Designing a small helical binder for a MobA/VirD2-like nuclease domain

A surface that mixes exposed hydrophobic groups with charged ones poses a chemical problem: a binder has to cover the former without stranding the latter away from water or a suitable partner. The site considered here, on a MobA/VirD2-like nuclease domain-containing protein from Eubacteriales, presented that mixture across a helix and several loops. All structures and binding effects described here were computed, not measured, and may be mistaken.

Target sequence: MAITKILNIQESEGRNPTTHLKNALEYIQNPDKTEECVLVGGINCLPDTAFEQMEETKNIFNKTGKRQGYHVIISFSPEEKVSAEQAIYVLEHFAKDVLGEDYEAVYAVHTDREHMHGHLIWNSVSMTTGKKYNSPKGNWKNHLQPIEIIWR

Starting binder sequence: SDEILRQFFRKLRSDMEKAAVDYLEIKKENGGLSAEEVEKLEKLLYEVYEPVAEEYYEKYGLDEKIMEHSYRILARLLIN

Modelled complex:
Amino acid sequence: MAITKILNIQESEGRNPTTHLKNALEYIQNPDKTEECVLVGGINCLPDTAFEQMEETKNIFNKTGKRQGYHVIISFSPEEKVSAEQAIYVLEHFAKDVLGEDYEAVYAVHTDREHMHGHLIWNSVSMTTGKKYNSPKGNWKNHLQPIEIIWR
Amino acid sequence: SDEILRQFFRKLRSDMEKAAVDYLEIKKENGGLSAEEVEKLEKLLYEVYEPVAEEYYEKYGLDEKIMEHSYRILARLLIN
């Protein structure tokens, strides 16, 4: 059974509110953890330029402050022996379910630990509506349970 | 309102992907496009963009800067 953790990416102190988002995107794309970026993918953006694209979207809609993005971490049980390819499959389907086609996002699979970890970071501002992502008080497990049933 | 921009984005994506099919195959096979291929694809994609943008501007008053932003998102993905 996978464990899901959600982190809010807050605006940074100082002049540039997006520094925490930039650092988070760089962290999850670390080549040492992602098989030299083989296990990194983009949704509506290129991983290499994702931060700049997310910033452009914020600027065009005049929503550069407050919540900058969201970071979901999916930790797979070692008992399930999930492969990197299976982890990517889970991330891609989870992202489609929670984001639709409306947000720039980056996903990455980290393989440097015993437990496989999936990361998904997405922009707080929609490129197709200009609205902030509304993360209602919902159970994120509802989006994983159908996928986990298939893998079991 | 926000539904119109989403319609525009989806239509533009579909039209640009259809126009770019041969270049996407070249990019996949060769691991990228040559500078000449990029220039030709950029011209082709912008020629697809213009009539769609004009339609949504005339019909719905959709903001030109926002539509160009959508174009840049999609073109960047198709070219790179």
């Amino acid at each position: 059974m996978a464990i899901t953790k959600i982190l809010n990416i807050q605006e940074s102190e100082g002049r540039n509110p997006t520094t925490h988002l930039k650092n988070a995107l760089e962290y999850i794309q670390n080549p040492d953890k992602t098989e030299e970026c083989v296990l990194v993918g983009g949704i509506n953006c290129l991983p290499d330029t994702a931060f700049e694209q997310m910033e452009e979207t914020k600027n065009i809609f005049n929503k550069t402050g407050k919540r900058q993005g969201y970071h979901v971490i999916i930790s797979f049980s070692p008992e399930e022996k999930v492969s990197a390819e299976q982890a990517i499959y889970v991330l891609e389907h989870f992202a489609k379910d929670v984001l639709g086609e409306d947000y720039e996002a980056v996903y990455a699979v980290h393989t440097d630990r015993e437990h496989m970890h999936g990361h998904l970071i997405w922009n707080s501002v929609s490129m197709t509506t200009g609205k902030k992502y509304n993360s209602p008080k919902g159970n994120w497990k509802n989006h994983l349970q159908p996928i986990e049933i298939i893998w079991r | 309102s926000d539904e119109i921009l989403r319609q525009f984005f989806r239509k533009l994506r579909s039209d640009m992907e259809k126009a770019a099919v041969d270049y996407l195959e070249i990019k996949k096979e060769n691991g990228g496009l040559s500078a000449e291929e990029v220039e030709k694809l950029e011209k082709l994609l912008y020629e697809v963009y213009e009539p769609v943008a004009e339609e949504y501007y005339e019909k719905y008053g959709l903001d030109e800067k926002i539509m160009e932003h959508s174009y840049r998102i999609l073109a960047r993905l198709l070219i790179n």

The 80-residue minibinder met the target with its first and third helices. On the first, Asp2 formed a salt bridge with target Lys131, Arg6 with target Asp102, and Arg10 and Arg13 with target Glu101. Binder Leu5 and Phe9 lay against a patch formed by target Phe61, Met127 and Thr128. On the third helix, Ile66, His69 and Arg76 followed the target helix from Phe61 back to Gln53, Ile73 touched target Met127, and Leu77 covered the target loop from Asn44 to Leu46. Each trial mutated the incumbent, meaning the best design so far, and was judged against it.

In the first trial, Ser70→Leu was computed to bind the target more tightly. The serine, on the third helix, had made no steady contact, whereas the leucine rested against target Met127. A larger, nonpolar side chain probably helped by covering more of the methionine, next to binder Phe9 and Ile73. Although a hydrogen bond from binder Arg13 to target Asn44 disappeared, this variant became the incumbent.

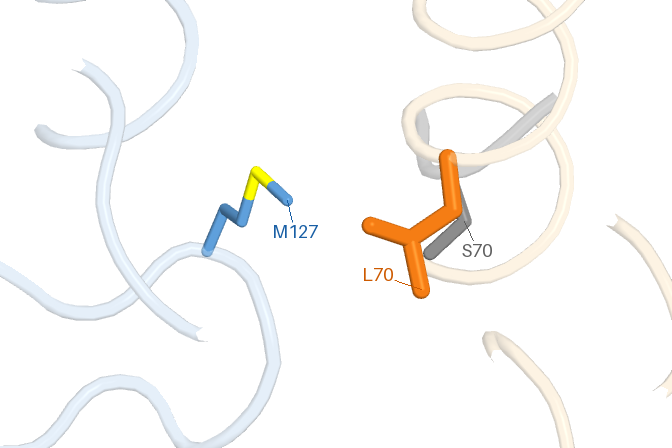
Ser70→Leu beside target Met127, with the old side chain in gray, the new one in orange and target residues in blue, as in all the close-ups. The close-ups each come from a single predicted structure, whose polar contacts are dashed; some don't hold up in repeat predictions, and the text doesn't count them.

The Phe9→Lys/Arg13→Glu/Leu77→Phe variant showed greatly reduced predicted binding in the second trial. It could not be placed reliably on the target, so its new contacts were unknown. The mutations put a charge where a ring had covered target Met127 and Thr128, reversed a charge paired with target Glu101, and enlarged the side chain on the target's Asn44 loop. Any of these could have done the damage, and all were discarded.

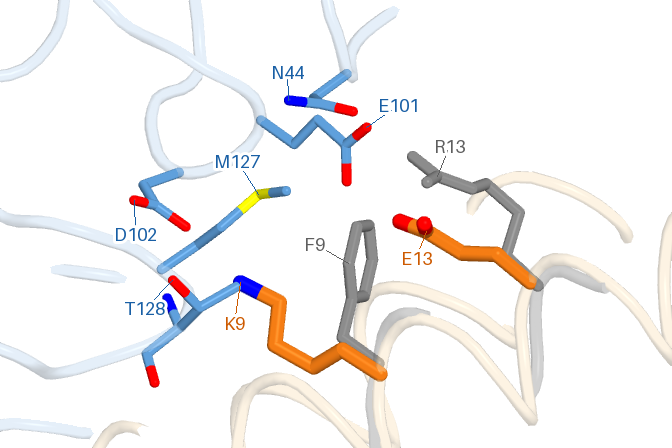
Phe9→Lys and Arg13→Glu, overlaid on the earlier pose, with target Asn44, Glu101, Asp102, Met127 and Thr128.

Relative to the incumbent, Glu29→Arg left the modelled association about the same in the third trial. Neither side chain at this first-helix position had a steady contact with the target, which probably explained why even a charge reversal mattered so little. Glu29 stayed.

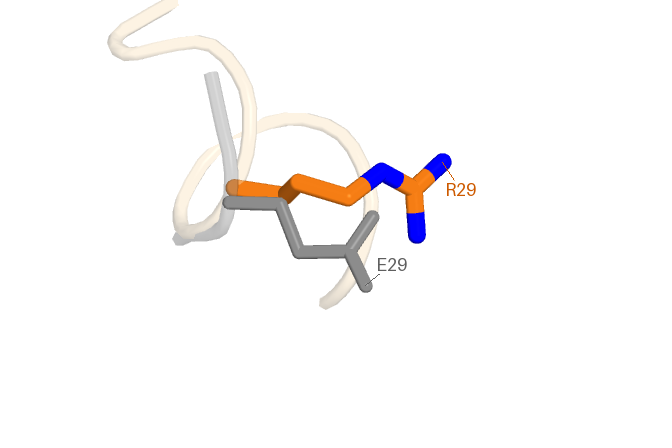
Glu29→Arg, with no target residue near enough to be drawn.

For the fourth trial, Arg13→Lys/Ile79→Val, the calculation gave much weaker binding. No dependable pose emerged. Binder Arg13 had been paired with target Glu101, while Ile79, on the third helix, had no regular partner on the target. Lysine keeps the positive charge but is shorter and lacks arginine's flat guanidinium group, which can donate hydrogen bonds to both oxygens of a carboxylate. That difference may have mattered, but the valine could not be cleared of blame. Neither mutation was kept.

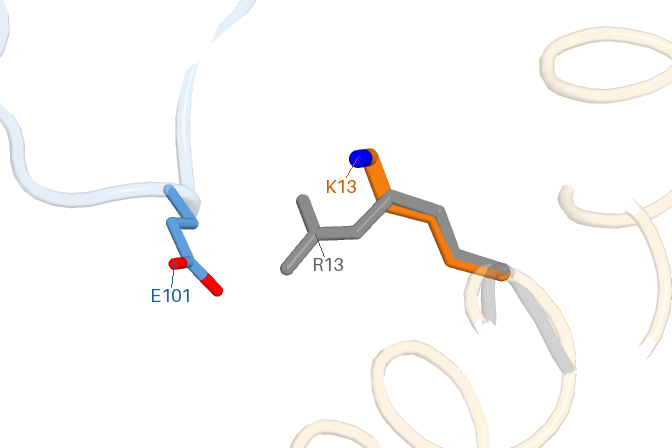
Arg13→Lys, overlaid on the earlier pose, with target Glu101.

In the fifth trial, the Asp2→Phe variant showed far poorer predicted binding. The aspartate, at the start of the first helix, had touched target Thr129 and formed a salt bridge with target Lys131. With phenylalanine there, the binder's position became uncertain. The loss of a negative partner for the lysine was a plausible cause, and Asp2 was retained.

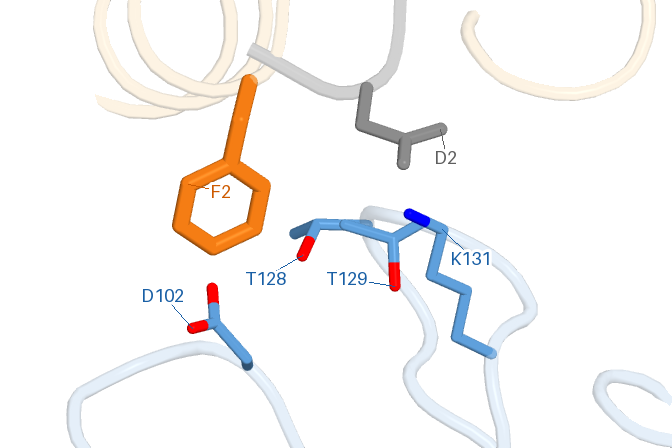
Asp2→Phe with target Asp102, Thr128, Thr129 and Lys131.

Compared with the incumbent, Asp15→Asn/Ile79→Val greatly weakened the computed association in the sixth trial and was rejected. Neither original residue had steadily touched the target, and the variant had no trustworthy pose, so the contacts offered no explanation. Ile79→Val had now appeared in two poor variants, which cast suspicion on it and made the lysine of the fourth trial harder to judge, but it was never tested alone.

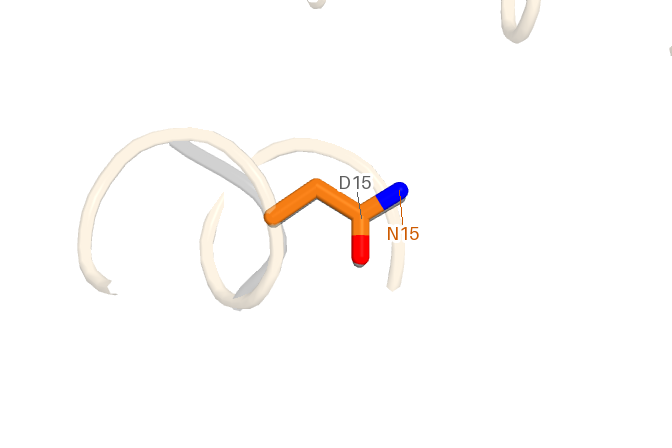
Asp15→Asn, overlaid on the earlier pose, with no target residue within drawing range.

Much weaker binding was computed for Arg10→Gln in the seventh trial. Binder Arg10 had shared target Glu101 with Arg13, and the glutamine variant lacked a convincing placement. Glutamine can form hydrogen bonds but carries no charge, so the result suggested that positive charge was useful beside this acidic loop. The arginine remained.

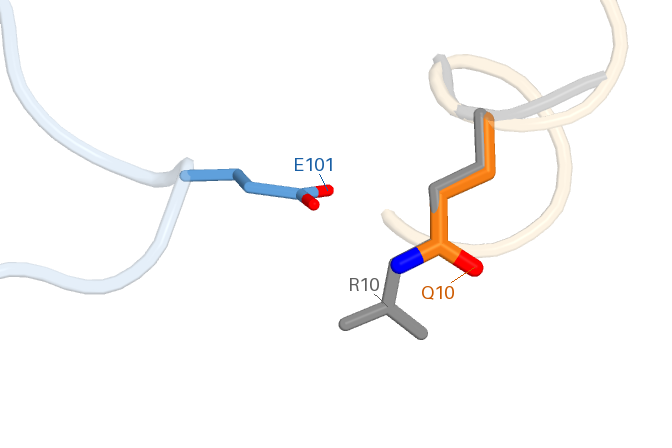
Arg10→Gln, overlaid on the earlier pose, with target Glu101.

The eighth trial's variant, Arg13→Met, showed sharply reduced predicted binding. Its pose was also unreliable. Methionine is long and flexible like arginine but cannot form a salt bridge with target Glu101. Because this mutation came alone, it showed that position 13 itself mattered, probably through the charged tip of the side chain. The incumbent stood.

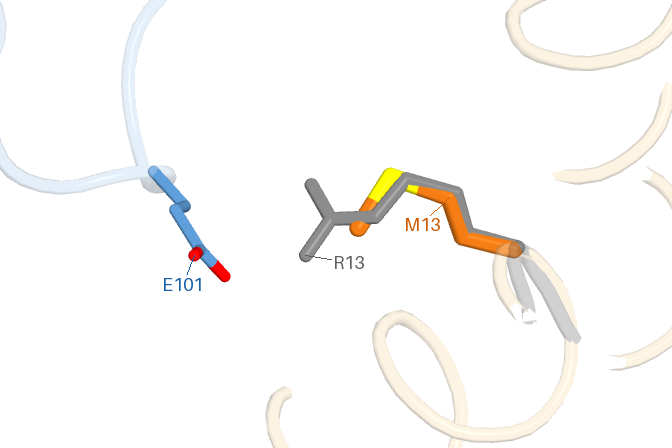
Arg13→Met, overlaid on the earlier pose, with target Glu101.

Against the incumbent, Asp2→Arg/Arg76→Tyr weakened the modelled association severely in the ninth trial. Here the new contacts could be read. Binder Arg2 still lay on target Thr129 and Lys131, but the salt bridge had given way to a positive charge close to target Lys63 and Lys131. Binder Tyr76 gave up the arginine's hydrogen bond to target Gln53, instead leaning on target Leu46 and hydrogen bonding to Thr49, while binder Asn80 lost touch with Leu46. Repulsion at position 2 would fit the fifth trial, though the tyrosine may have contributed. Both mutations were dropped.

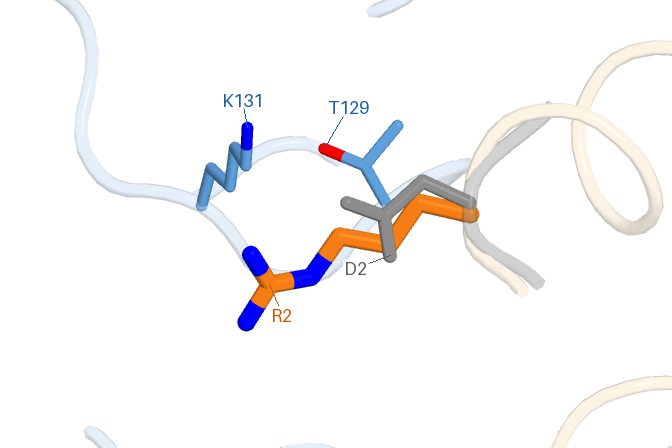
Asp2→Arg with target Thr129 and Lys131.

The tenth trial, Ile66→Val/Asn80→Asp, was computed to bind far more weakly and was set aside. The variant found no secure position. Binder Ile66 had rested on target Phe61, and the terminal Asn80 on target Leu46. Valine may have been too short to reach the ring, or an added negative charge may have been unwelcome beside the leucine; the trial could not distinguish these possibilities.

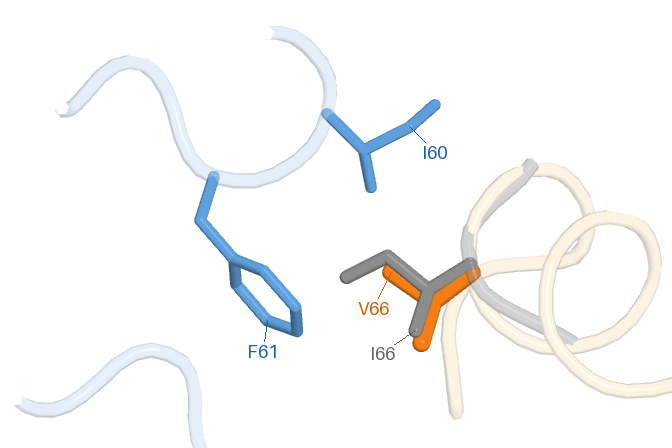
Ile66→Val, overlaid on the earlier pose, with target Ile60 and Phe61.

In the eleventh trial, the Leu5→Glu/Ile66→Arg/Ile73→Ala variant showed a steep fall in predicted binding. Again the pose was unresolved. Binder Leu5 and Ile66 had both touched target Phe61, and Ile73 had lain against target Gln53 and Met127. Bringing charges to the aromatic ring while trimming the cover over the methionine probably disrupted the nonpolar part of the interface, although no single mutation could be blamed. None went forward.

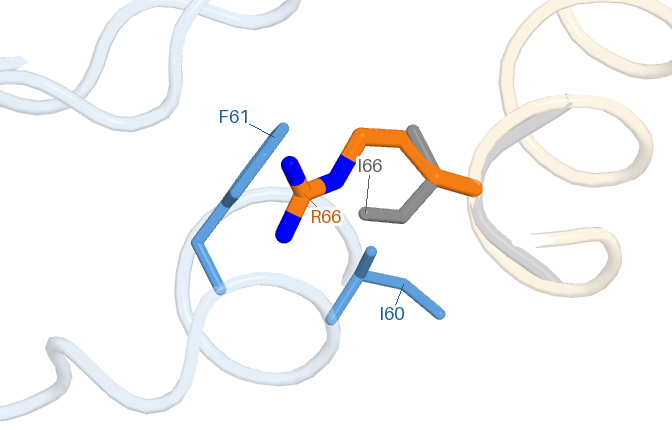
Ile66→Arg, overlaid on the earlier pose, with target Ile60 and Phe61.

Relative to the incumbent, Arg13→Tyr greatly weakened the computed association in the twelfth trial. The binder could no longer be positioned with confidence. Tyrosine offers bulk and a hydroxyl group, but no positive charge to pair with target Glu101. Together with the methionine result, this suggested that neither size nor a neutral hydrogen-bond donor could stand in for Arg13, which was kept.

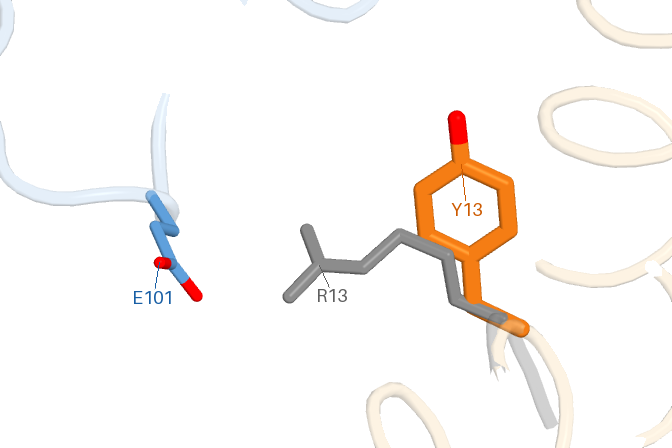
Arg13→Tyr with target Glu101.

Much tighter binding was computed for Leu5→Asn/Glu25→Lys in the thirteenth trial, and it became the incumbent. Binder Leu5 had touched target Phe61 and Thr128. The asparagine let go of Phe61, stayed against Thr128 and donated or accepted a hydrogen bond at that residue's backbone. A small amide suits an exposed loop backbone and may have fixed the helix more precisely. Position 25, further along the same helix, made no steady contact before or after, but its charge reversal could have contributed, so the credit belonged to the pair. Binder Arg10 now merely touched target Glu101, showing that its salt bridge was dispensable in this setting despite the seventh trial.

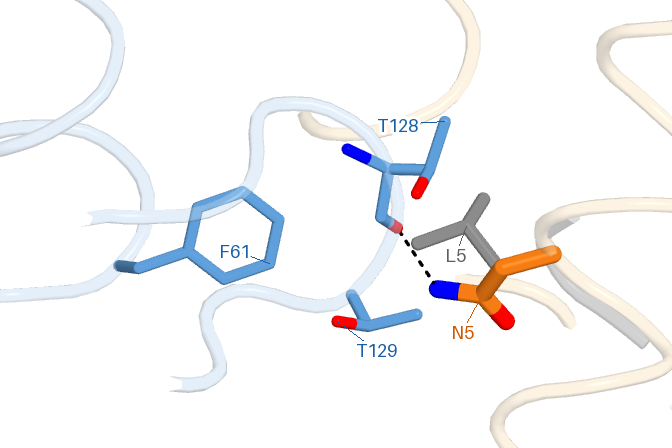
Leu5→Asn with target Phe61, Thr128 and Thr129.

The Ala35→Glu variant of the fourteenth trial showed reduced predicted binding. Position 35, on the second helix, was out of steady contact in both designs, yet binder Arg10 lost its contact with target Glu101 and binder Arg76 its hydrogen bond to target Gln53. How a remote mutation did this was unclear, though added negative charge might have been unfavorable near a largely acidic site. Ala35 stayed.

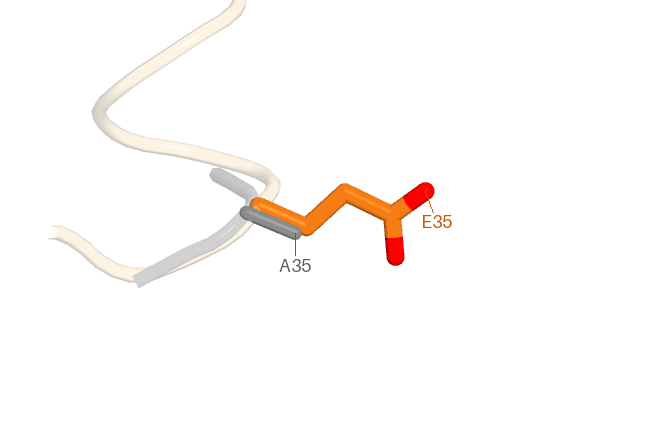
Ala35→Glu, with no target residue close enough to appear.

Compared with the incumbent, Phe9→Trp scarcely altered the modelled association in the fifteenth trial. The tryptophan covered target Met127 and Thr128 as the phenylalanine had, and binder Arg10 regained its salt bridge with target Glu101. The site apparently had room for a larger ring without rewarding it, and the restored salt bridge brought no evident gain. Phe9 was retained.

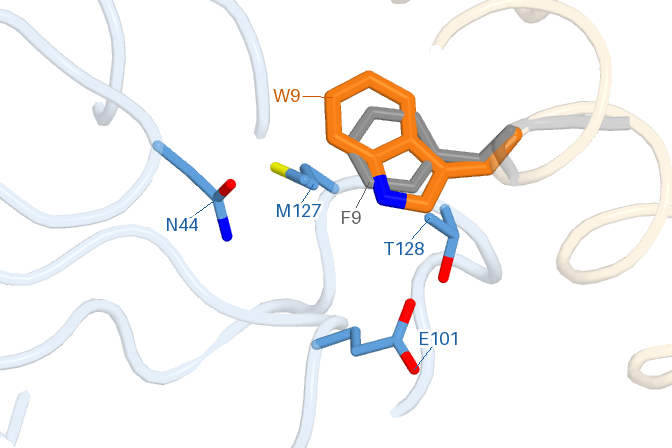
Phe9→Trp with target Asn44, Glu101, Met127 and Thr128.

For Arg72→Gln/Leu77→Val, the sixteenth trial, the prediction was much weaker binding. Binder Arg72 had formed a salt bridge with target Glu56 in the incumbent, whereas the glutamine made no lasting contact. The shorter Val77 still touched target Asn44 and Cys45 but no longer reached Leu46. Binder Ile73 picked up a contact with Asn44, evidently too little to compensate. Either the lost ion pair or the lost nonpolar contact could have been responsible, and the variant was discarded.

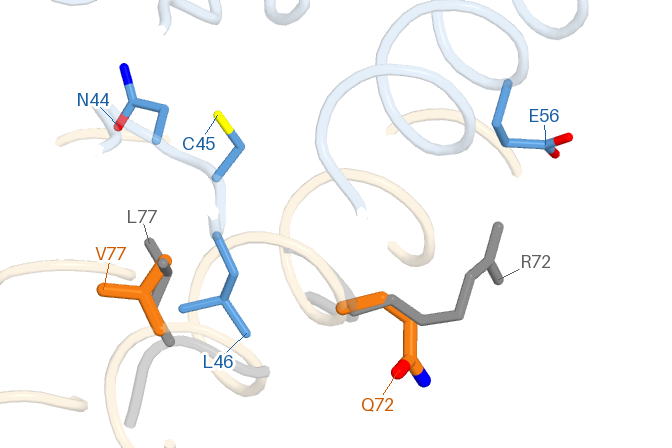
Arg72→Gln and Leu77→Val with target Asn44, Cys45, Leu46 and Glu56.

In the seventeenth trial, the Arg76→Ile variant showed greatly reduced predicted binding and was not kept. The arginine had lain against target Leu46 while hydrogen bonding to target Gln53, and without it no credible pose was found. Isoleucine is nonpolar, shorter and unable to make that bond. With the tyrosine of the ninth trial, this suggested a need for a long side chain whose polar tip could reach Gln53.

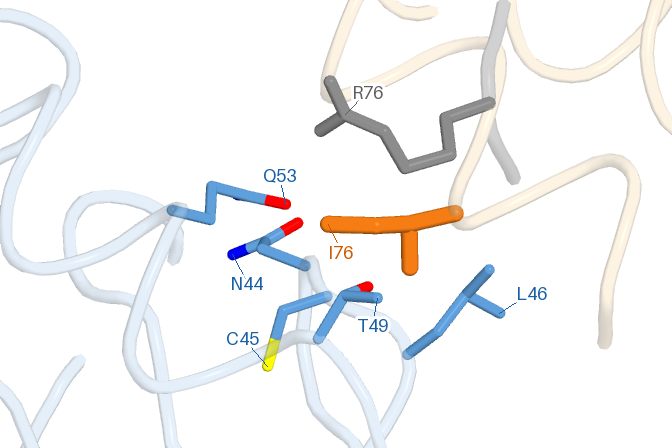
Arg76→Ile, overlaid on the earlier pose, with target Asn44, Cys45, Leu46, Thr49 and Gln53.

Relative to the incumbent, Asp22→Lys/Glu47→Lys/Tyr57→Lys strengthened the computed association in the eighteenth trial, and all were carried forward. Position 22 on the first helix and positions 47 and 57 on the second had no steady target contacts before or after, and binder Arg10 lost its contact with target Glu101. Direct contacts therefore did not explain the gain. A more positive binder may have been drawn to the acidic site, which would fit the results with Lys25 and Glu35, although Glu29→Arg had shown that added positive charge did not always help.

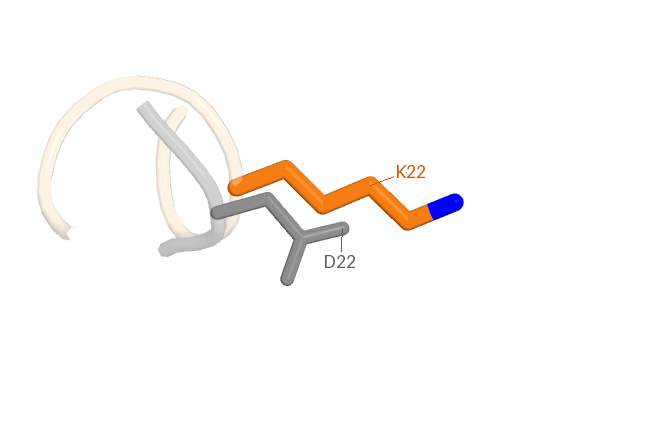
Asp22→Lys, with no target residue near enough to be shown.

That variant was the best design overall. It carried Leu5→Asn/Asp22→Lys/Glu25→Lys/Glu47→Lys/Tyr57→Lys/Ser70→Leu, had a confidently modelled interface and was predicted to bind far better than the starting design.

Final binder sequence: SDEINRQFFRKLRSDMEKAAVKYLKIKKENGGLSAEEVEKLEKLLYKVYEPVAEEYKEKYGLDEKIMEHLYRILARLLIN

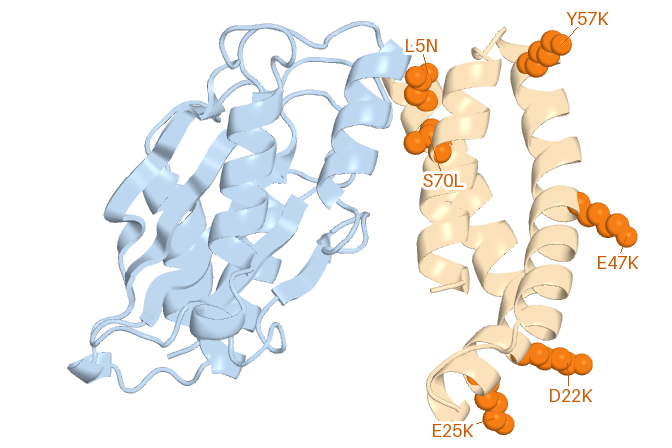
The whole final complex, with the target in pale blue, the binder in pale orange and the side chains that differ from the start as orange spheres.

The predictions favored a binder that covered target Met127 and Thr128 with nonpolar side chains: an aromatic ring at position 9, either phenylalanine or tryptophan, and leucine at 70, with Ile73 alongside. Binder Ile66 on target Phe61 and Leu77 on the target's Asn44 loop extended that cover, although their replacements were tried only in combinations. His69, which lay along the target helix and hydrogen bonded to Thr57, was never varied.

Around this core, the predictions favored matched polar groups: binder Asp2 for target Lys131, Arg13 for target Glu101, and Arg76 for target Gln53 and Glu56. The best design also paired its Arg6 with target Asp102 and its Arg72 with target Glu56, and kept Arg10 even without a steady contact. Asparagine at position 5, bonded to the backbone of target Thr128, and extra lysines away from the interface were favored as parts of combined mutations. The changes to avoid, on this computed evidence, were removing or reversing the charge at position 2 and replacing arginine at 10, 13 or 76, and, less certainly, shrinking or charging the nonpolar core or adding negative charge to the binder's surface.